The site on snaclec macrovipecetin subunit beta, from Macrovipera lebetinus, posed a problem of mixed chemistry. Its aromatic rings offered surfaces for nonpolar packing, but lay among polar and basic groups that are costly to bury without partners.

Target sequence: DQDCLPGWSFYEGHCYKVFDVKKTWEDAEKFCTEQMSGGHLVSFHSSEEVDFMIKLASPILKFDLVWIGLSNFWRDCHWGWSDGVKLDYKAWSDKPNCYVAKTVDPQWLHRDCSRTYKFVCKSRVPR

Starting minibinder, 65 residues: SHRMRPELIPQTPELERLARRFDEVRDRGQPIIARNPEELHQIIDYSLAEGADPDGVIIRPQFDN

Computed backbone of the complex, before any changes:
């Protein structure tokens, strides 16, 4: 679409680009912010948007996994112990959780943020 | 097996349903449906609280419009 920069693909007011290079989650997110003002790792707000990303990425990446723009940095915990005490013990990792998406079907997986994967950037259409 | 963790009680009815579904699909090795990004994070939190490997959890996003 003419509304997106060359090499970017348009979908419902946003521009997307697949990057066939591996980076950690943090480096990929930084890379996306540097490619376009307001750029980030891809986010999804409908099943149709997930299907669009798969159609975009599958021919380029085949069976690879891609970082997506989800992490648990901003979430609140809603689980508690049976005695009413808030969950404050970290028996599992206190590292942020990161997620990858398959490029061939709509399935997501949790992965350590320090691993490297290819990725997709998403940005609003530039003015 | 969903009652194995009496120390962990979901704080809301939505979390209770999620925990039950997680236990059922875990026993069958099937993807867990997440209907929004918050459910995704809750699935991972529940997996960690149960001592499971969160990297082995397959999630299917099914966002309603």
């Amino acid at each position: 679409d003419q509304d997106c920069l060359p090499g970017w693909s348009f979908y419902e007011g946003h521009c997307y680009k697949v990057f066939d290079v591996k980076k950690t989650w943090e480096d990929a997110e930084k890379f996306c912010t540097e490619q376009m003002s307001g750029g980030h790792l891809v986010s999804f707000h409908s099943s149709e948007e997930v299907d669009f990303m798969i159609k975009l990425a599958s021919p380029i990446l085949k069976f690879d996994l891609v970082w997506i723009g989800l992490s648990n940095f901003w979430r609140d915990c809603h689980w508690g112990w049976s005695d009413g005490v808030k969950l404050d013990y970290k028996a599992w990792s206190d590292k942020p959780n990161c997620y990858v998406a398959k490029t061939v079907d709509p399935q997501w997986l949790h992965r350590d943020c320090s691993r490297t994967y290819k990725f997709v950037c998403k940005s609003r259409v530039p003015r | 097996s969903h009652r194995m963790r009496p120390e962990l009680i979901p704080q809301t009815p939505e979390l209770e349903r999620l925990a039950r579904r997680f236990d059922e699909v875990r026993d069958r090795g099937q993807p867990i449906i997440a209907r929004n990004p918050e459910e995704l994070h809750q699935i991972i939190d529940y997996s960690l609280a149960e001592g499971a490997d969160p990297d082995g959890v397959i999630i299917r996003p099914q966002f309603d419009n």

All structures and binding changes were computed, and none was confirmed by measurement. A script made each variant by swapping binder residues in the template, the best design so far, which was replaced only when a variant outperformed it.

## Variant 1

For p.Glu7Leu, p.Leu15Tyr, p.Leu48Asn and p.Ile59Leu, predicted binding was greatly weakened relative to the starting template. No reliable complex emerged. In the template, these positions had met target Ser82, His78/Trp79, Trp92 and Trp108, respectively, so several patches were altered at once.

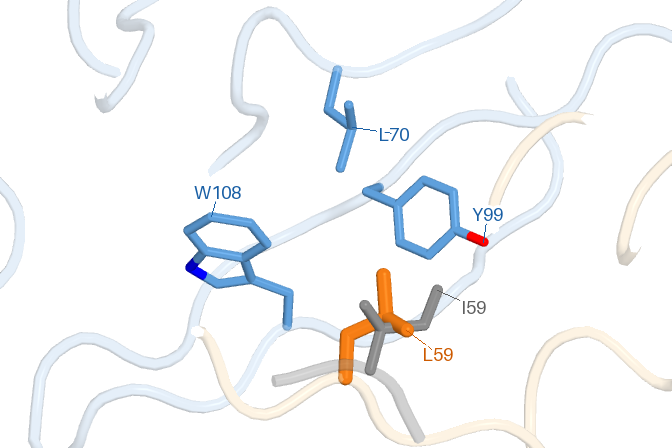
Swap p.Ile59Leu near target Leu70, Tyr99 and Trp108, with old side chains gray, new ones orange and target residues blue. Each close-up shows one of several predicted models, with close polar atoms joined by dashes; only those that persist from model to model count as bonds in the text.

## Variant 2

With p.Leu40Asp, modelled binding fell sharply, and the pose became uncertain. Leu40, in the second helix, had rested against target Leu70, Tyr99 and Trp108. A carboxylate probably could not shed its water in such nonpolar surroundings without a heavy penalty.

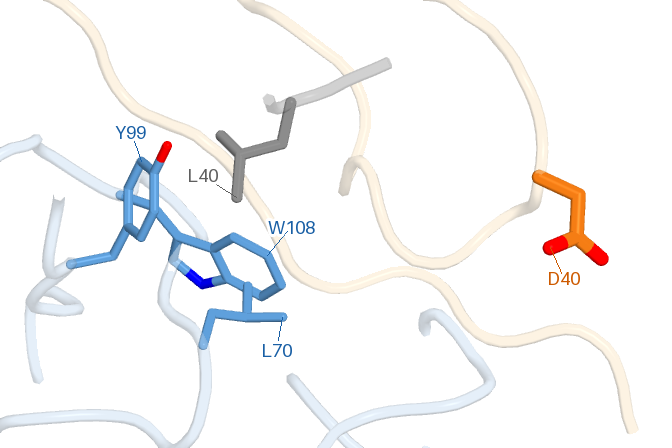
Overlay of p.Leu40Asp near target Leu70, Tyr99 and Trp108.

## Variant 3

The computed verdict on p.Glu24Gly, p.Arg35Lys and p.Asp45Ser was a large improvement, making this the template. Unlike Asp45, helical Ser45 touched target Trp92 and hydrogen-bonded to Asn97. The pose shifted: binder residues 41 and 44 reached target Asn97, and Met4 replaced Leu40 and Phe63 on target Trp108. A small, neutral hydroxyl may have allowed a closer approach, although the two loop swaps, which made no lasting contacts, could have contributed.

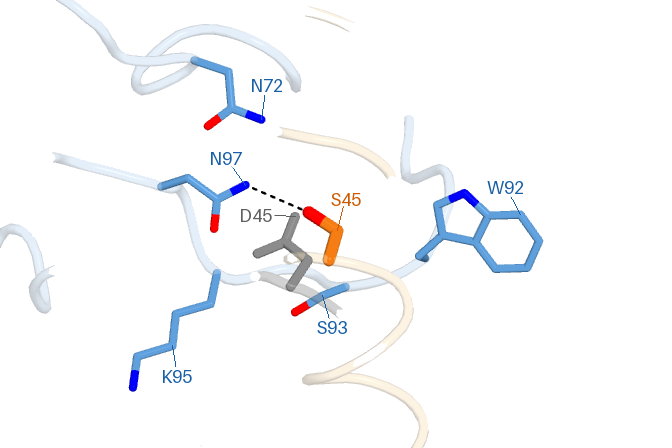
Overlay of p.Asp45Ser near target Trp92 and Asn97.

## Variant 4

Together, p.Gln30Lys, p.His41Ser, p.Ile43Val and p.Ile44Met were expected to strengthen binding, and all were carried forward. Ser41 gave up histidine's packing around target Leu70, Ser71 and Asn72 but kept the hydrogen bonds to Asn97 and Tyr99. Flexible Met44 traded target Asn97 for Tyr99 while retaining His110, perhaps fitting those rings better. Positions 30 and 43 stayed off the interface, and no swap was isolated.

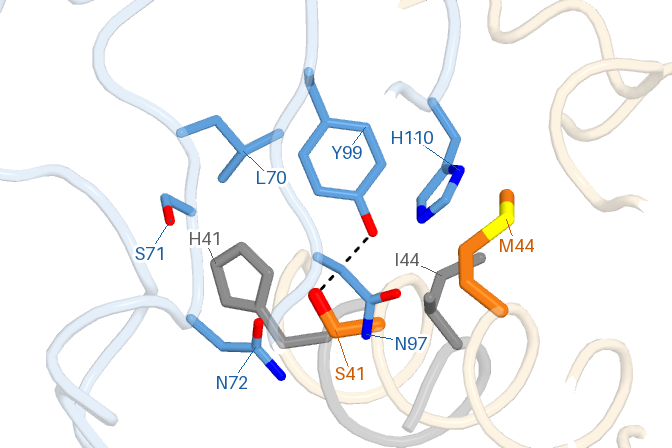
Swaps p.His41Ser and p.Ile44Met near target Asn97, Tyr99 and His110.

## Variant 5

For p.Glu38Gln, p.Met44Leu and p.Pro54Val, the prediction was much weaker binding than the template's. No dependable pose remained. Met44 and loop residue Pro54 had both contacted target His110, and branched replacements may have disturbed that shared fit.

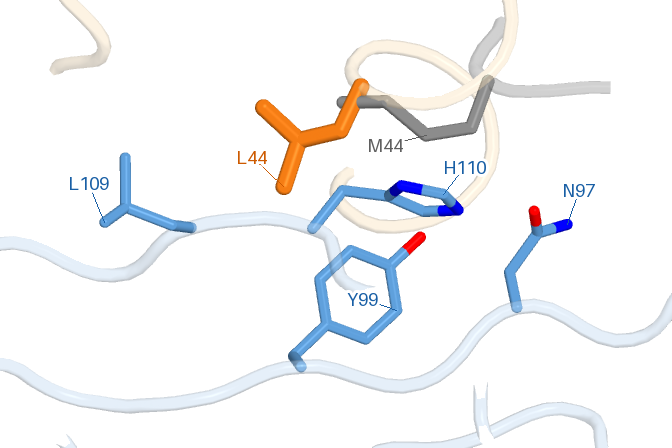
Overlay of p.Met44Leu near target Tyr99 and His110.

## Variant 6

With p.Gly24Glu, p.Ser41His, p.Met44Ile and p.Ser47Ala, predicted binding dropped steeply, leaving no credible complex. Positions 41 and 44 had both engaged target Tyr99. However, the first three swaps restored residues that the starting complex had accommodated, and Ser47 had no steady contact, so the contacts did not explain the size of the loss.

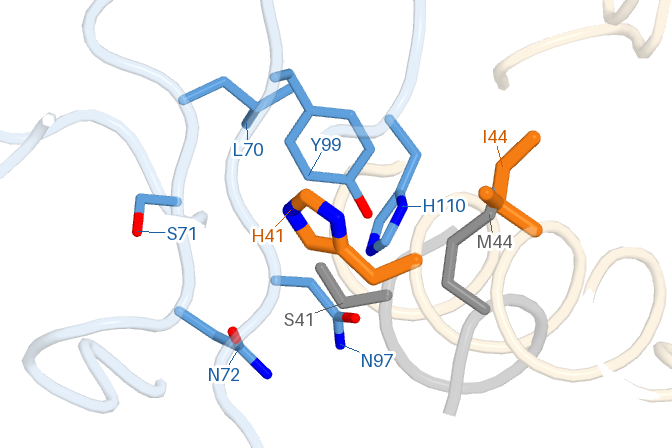
Overlay of p.Ser41His and p.Met44Ile near target Asn97, Tyr99 and His110.

## Variant 7

The modelled result of p.Met4Val, p.Ser45His and p.Ile58Ser was far poorer binding. The binder could not be placed reliably. Strand residues Met4 and Ile58 had lain against target Trp108 and Gln107, and both became smaller, while a bulky ring replaced the hydroxyl bonded to target Asn97. Either lost packing or crowding could have been responsible.

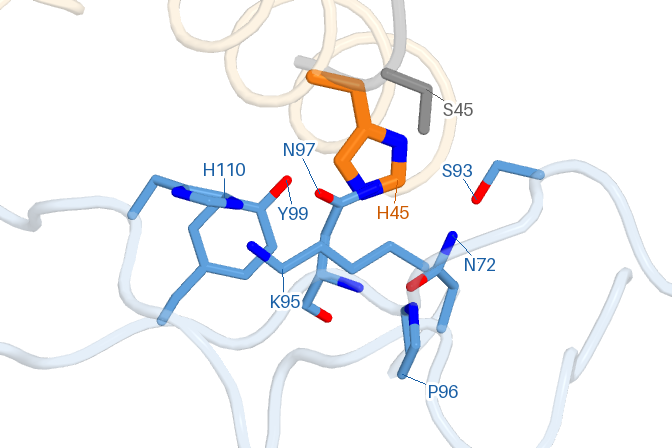
Overlay of p.Ser45His near target Lys95, Asn97 and Tyr99.

## Variant 8

The swap p.Asp23Leu was expected to strengthen binding, and it entered the template. Neither side chain at this first-helix position made steady target contact, so the interface offered no explanation. Leucine favors helices more than aspartate does and may have steadied the binder's fold.

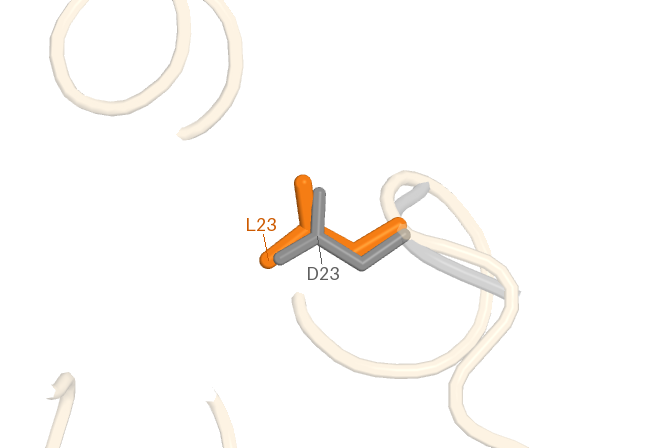
Overlay of p.Asp23Leu, with no target residue close enough to be drawn.

## Variant 9

For p.Leu48Asn, p.Asp55Gln and p.Ile59Leu, computed binding was much weaker than the template's. Neutral Gln55 lost aspartate's salt bridges to target Arg111 and Arg115. Leu59 kept the backbone pairing with target Trp108 but left Leu109, and Asn48 met target Trp92. Binder Ser41 also lost its hydrogen bonds to target Asn97 and Tyr99, suggesting a wider disturbance.

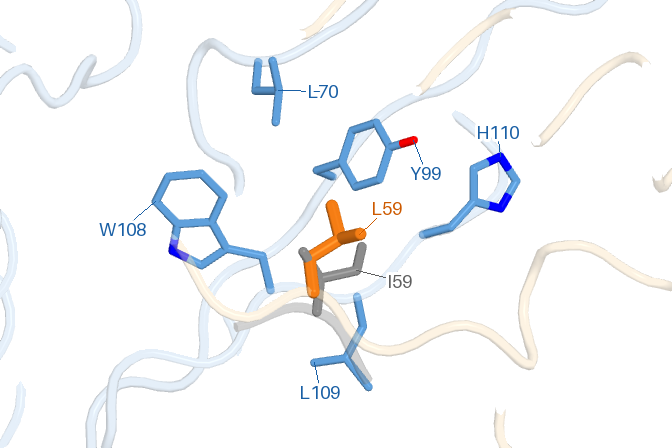
Swap p.Ile59Leu near target Tyr99, Trp108 and Leu109.

## Variant 10

With p.Leu40Phe, p.Gln42Arg, p.Tyr46Arg and p.Ile58Leu, modelled binding weakened greatly, and no trustworthy pose was found. Leu40 had contacted target Tyr99, and Ile58 target Gln107. Gln42 had lain against target Trp79 and Trp92, and Tyr46 against the latter. Two long, charged arginines may have fitted that aromatic patch poorly.

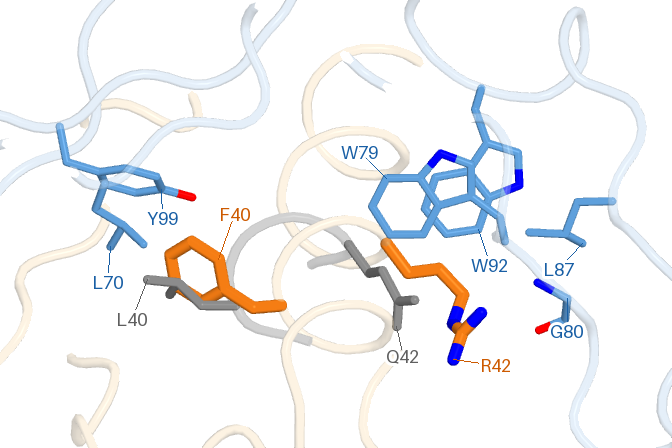
Overlay of p.Leu40Phe and p.Gln42Arg near target Trp79, Trp92 and Tyr99.

## Variant 11

The predicted verdict on p.Leu40Val, p.Gln42Val, p.Ile59Phe and p.Pro61Val was a severe loss. The pose was unresolved. Ile59 and Pro61 had seated the second strand against target Trp108, where a larger ring and the loss of proline's rigidity may have spoiled the fit. The helix also received shorter side chains facing target Tyr99, Trp79 and Trp92.

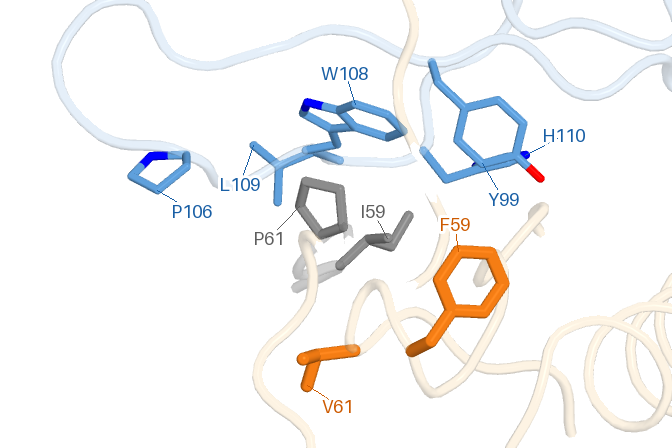
Overlay of p.Ile59Phe and p.Pro61Val near target Tyr99, Trp108 and Leu109.

## Variant 12

The swap p.Leu40Ile was expected to leave binding about unchanged, so the template stayed. Isoleucine, equally large and nonpolar, preserved the contact with target Tyr99. Binder Pro61 gained target Val50 and Pro106, while binder Pro37 lost target Leu70.

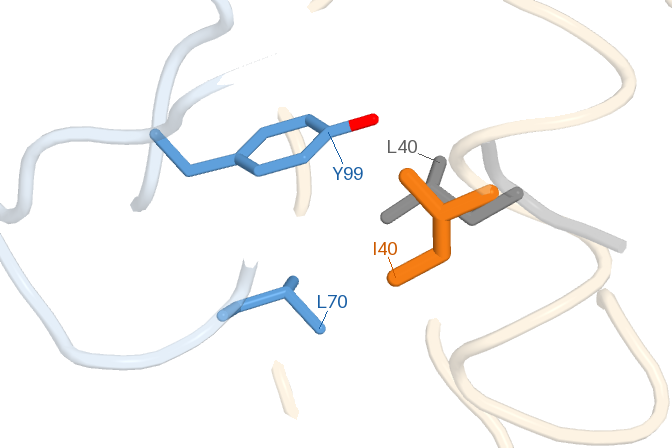
Swap p.Leu40Ile near target Leu70 and Tyr99.

## Variant 13

For p.Pro37Lys, p.Leu48Asn and p.Pro54Met, predicted binding fell far below the template's. Lys37 still touched target Leu70, Asn48 only grazed target Lys95, and binder residues 54, 56 and 57 gained backbone hydrogen bonds to target His110. However, Ser41 lost its bonds to target Asn97 and Tyr99, and Met44 left Tyr99. The new bonds apparently did not compensate for a loosened helix.

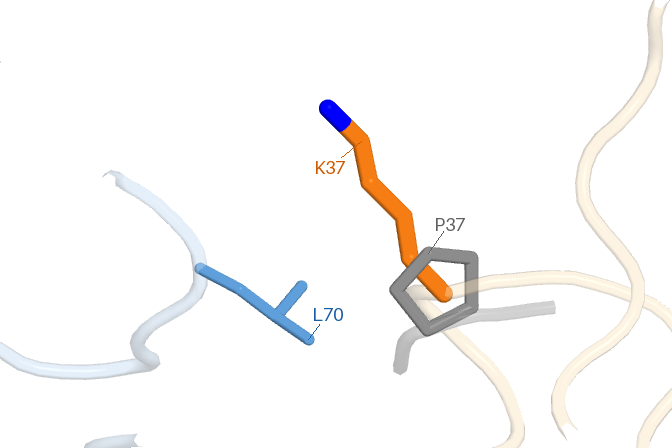
Swap p.Pro37Lys near target Leu70.

## Variant 14

With p.Leu48Thr, p.Ala49Met and p.Asp55Gln, computed binding held roughly steady, and the template was retained. Thr48 lost only marginal contacts, and Met49 took alanine's place against target Trp92. Gln55 still touched target Arg111 and hydrogen-bonded to Arg115. The salt bridges thus seemed dispensable here, so their loss alone was unlikely to explain variant 9.

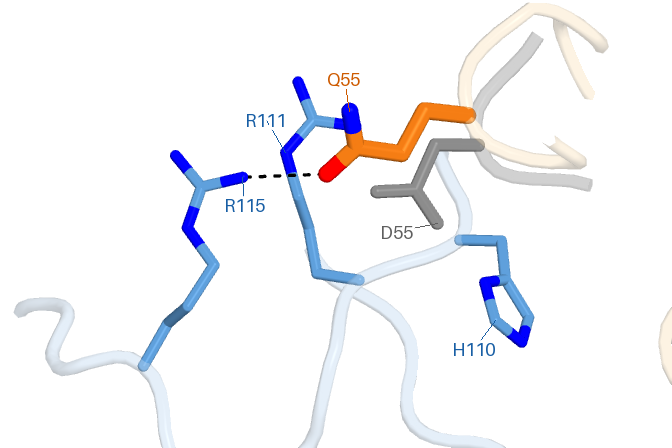
Swap p.Asp55Gln near target His110, Arg111 and Arg115.

## Variant 15

The modelled result of p.Ser41Pro, p.Ser45Gly and p.Phe63Val was much worse binding. No reliable complex formed. Both hydroxyls facing target Asn97 and Tyr99 were replaced by residues that tend to destabilize helices. Valine also probably could not match the reach of Phe63 across target residues 44–47 and Val50.

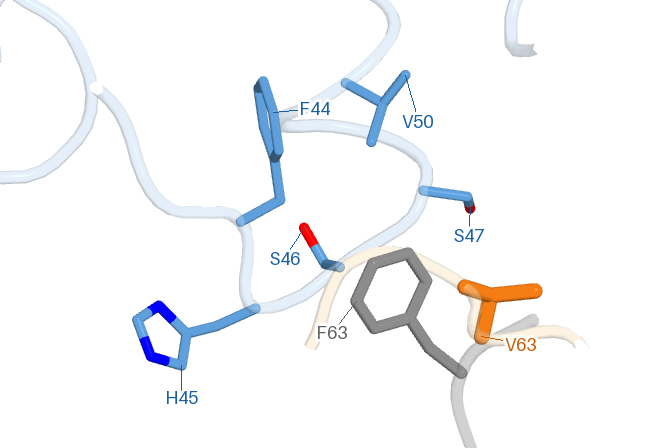
Overlay of p.Phe63Val near target Phe44, His45 and Val50.

## Variant 16

Together, p.Phe22Trp, p.Ser45Phe and p.Pro61Leu were expected to weaken binding greatly. Phe45 packed widely, including against target Trp79, Trp92 and Asn97, but could not keep serine's hydrogen bond. Leu61 added target Val50, whereas Trp22 and binder Tyr46 left target Trp92, and Ser41 lost its bond to target Asn97. The added bulk may have displaced the helix.

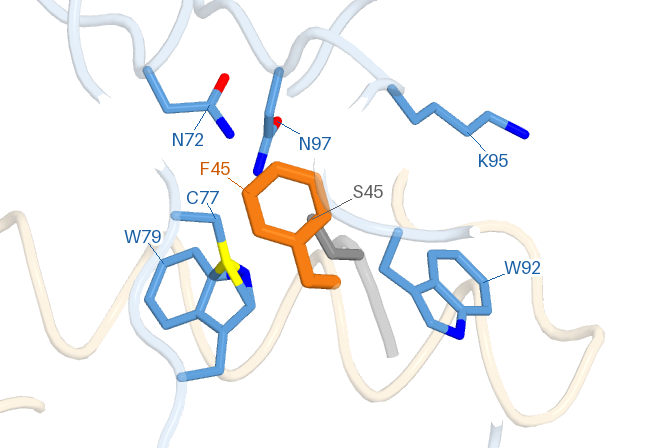
Swap p.Ser45Phe near target Trp79, Trp92 and Asn97.

## Variant 17

For p.Glu38Leu, p.Leu40Phe, p.Ser45Tyr and p.Asp55Gly, predicted binding was far weaker than the template's. The placement was unreliable. Large rings replaced the side chains facing target Tyr99 and Asn97, plausibly crowding the helix, while glycine removed the carboxylate paired with target Arg111 and Arg115.

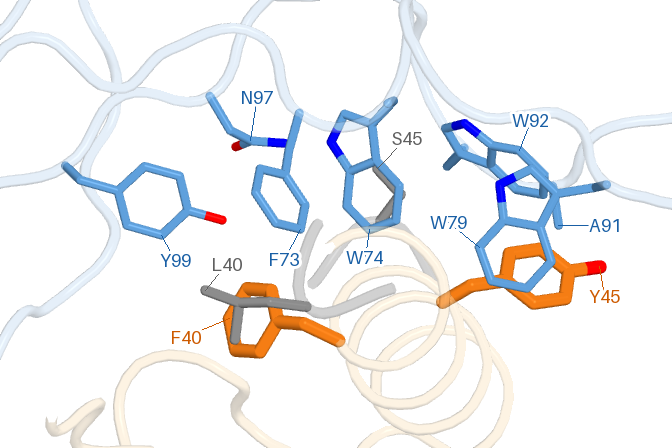
Swaps p.Ser45Tyr and p.Leu40Phe near target Trp92, Asn97 and Tyr99.

## Variant 18

With p.Ser1Ala, p.Leu48His and p.Phe63Ser, modelled binding weakened. Ser63 exchanged phenylalanine's broad packing for hydrogen bonds to target Ser47, and binder Met4 picked up target residues 44–46. His48 met target Lys95, and Ala1 made no steady contact. Binder Tyr46 left target Trp92, and Asp55 lost its salt bridge to target Arg115. The polar gains apparently did not offset these losses.

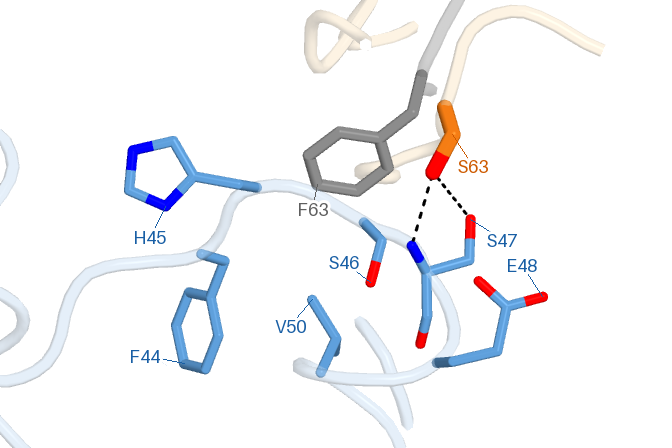
Swap p.Phe63Ser near target Phe44, Ser47 and Val50.

## What the predictions favored

Variant 8, which retained the swaps of variants 3 and 4, was the best design, with a confidently modelled interface and far better predicted binding than the start.

Final sequence: SHRMRPELIPQTPELERLARRFLGVRDRGKPIIAKNPEELSQVMSYSLAEGADPDGVIIRPQFDN

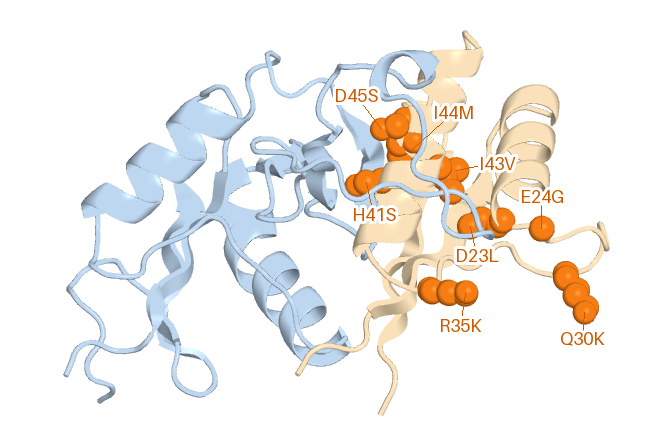
The final complex, with the target pale blue, the binder pale orange and side chains differing from the start as orange spheres.

The predictions favored a second helix carrying small hydroxyl side chains at 41 and 45, hydrogen-bonded to target Asn97 and Tyr99. They also favored leucine or isoleucine at 40 against target Tyr99, methionine at 44 against target Tyr99 and His110, and Phe22, Gln42 and Tyr46 around target Trp92. In the second strand, Ile59 and Pro61 held target Trp108, while aromatic Phe63 covered the patch around target Phe44. Position 55 accepted aspartate or, in one combination, glutamine beside the target arginines, and leucine at 23 helped without touching the target.

The clearest thing to avoid was aspartate at 40. Rings at 40 or 45, asparagine at 48, and replacements for Pro54, Pro61 or Phe63 also accompanied predicted losses, though only alongside other swaps. Extra contacts did not rescue variants that disturbed the helix's hold on target Asn97 and Tyr99.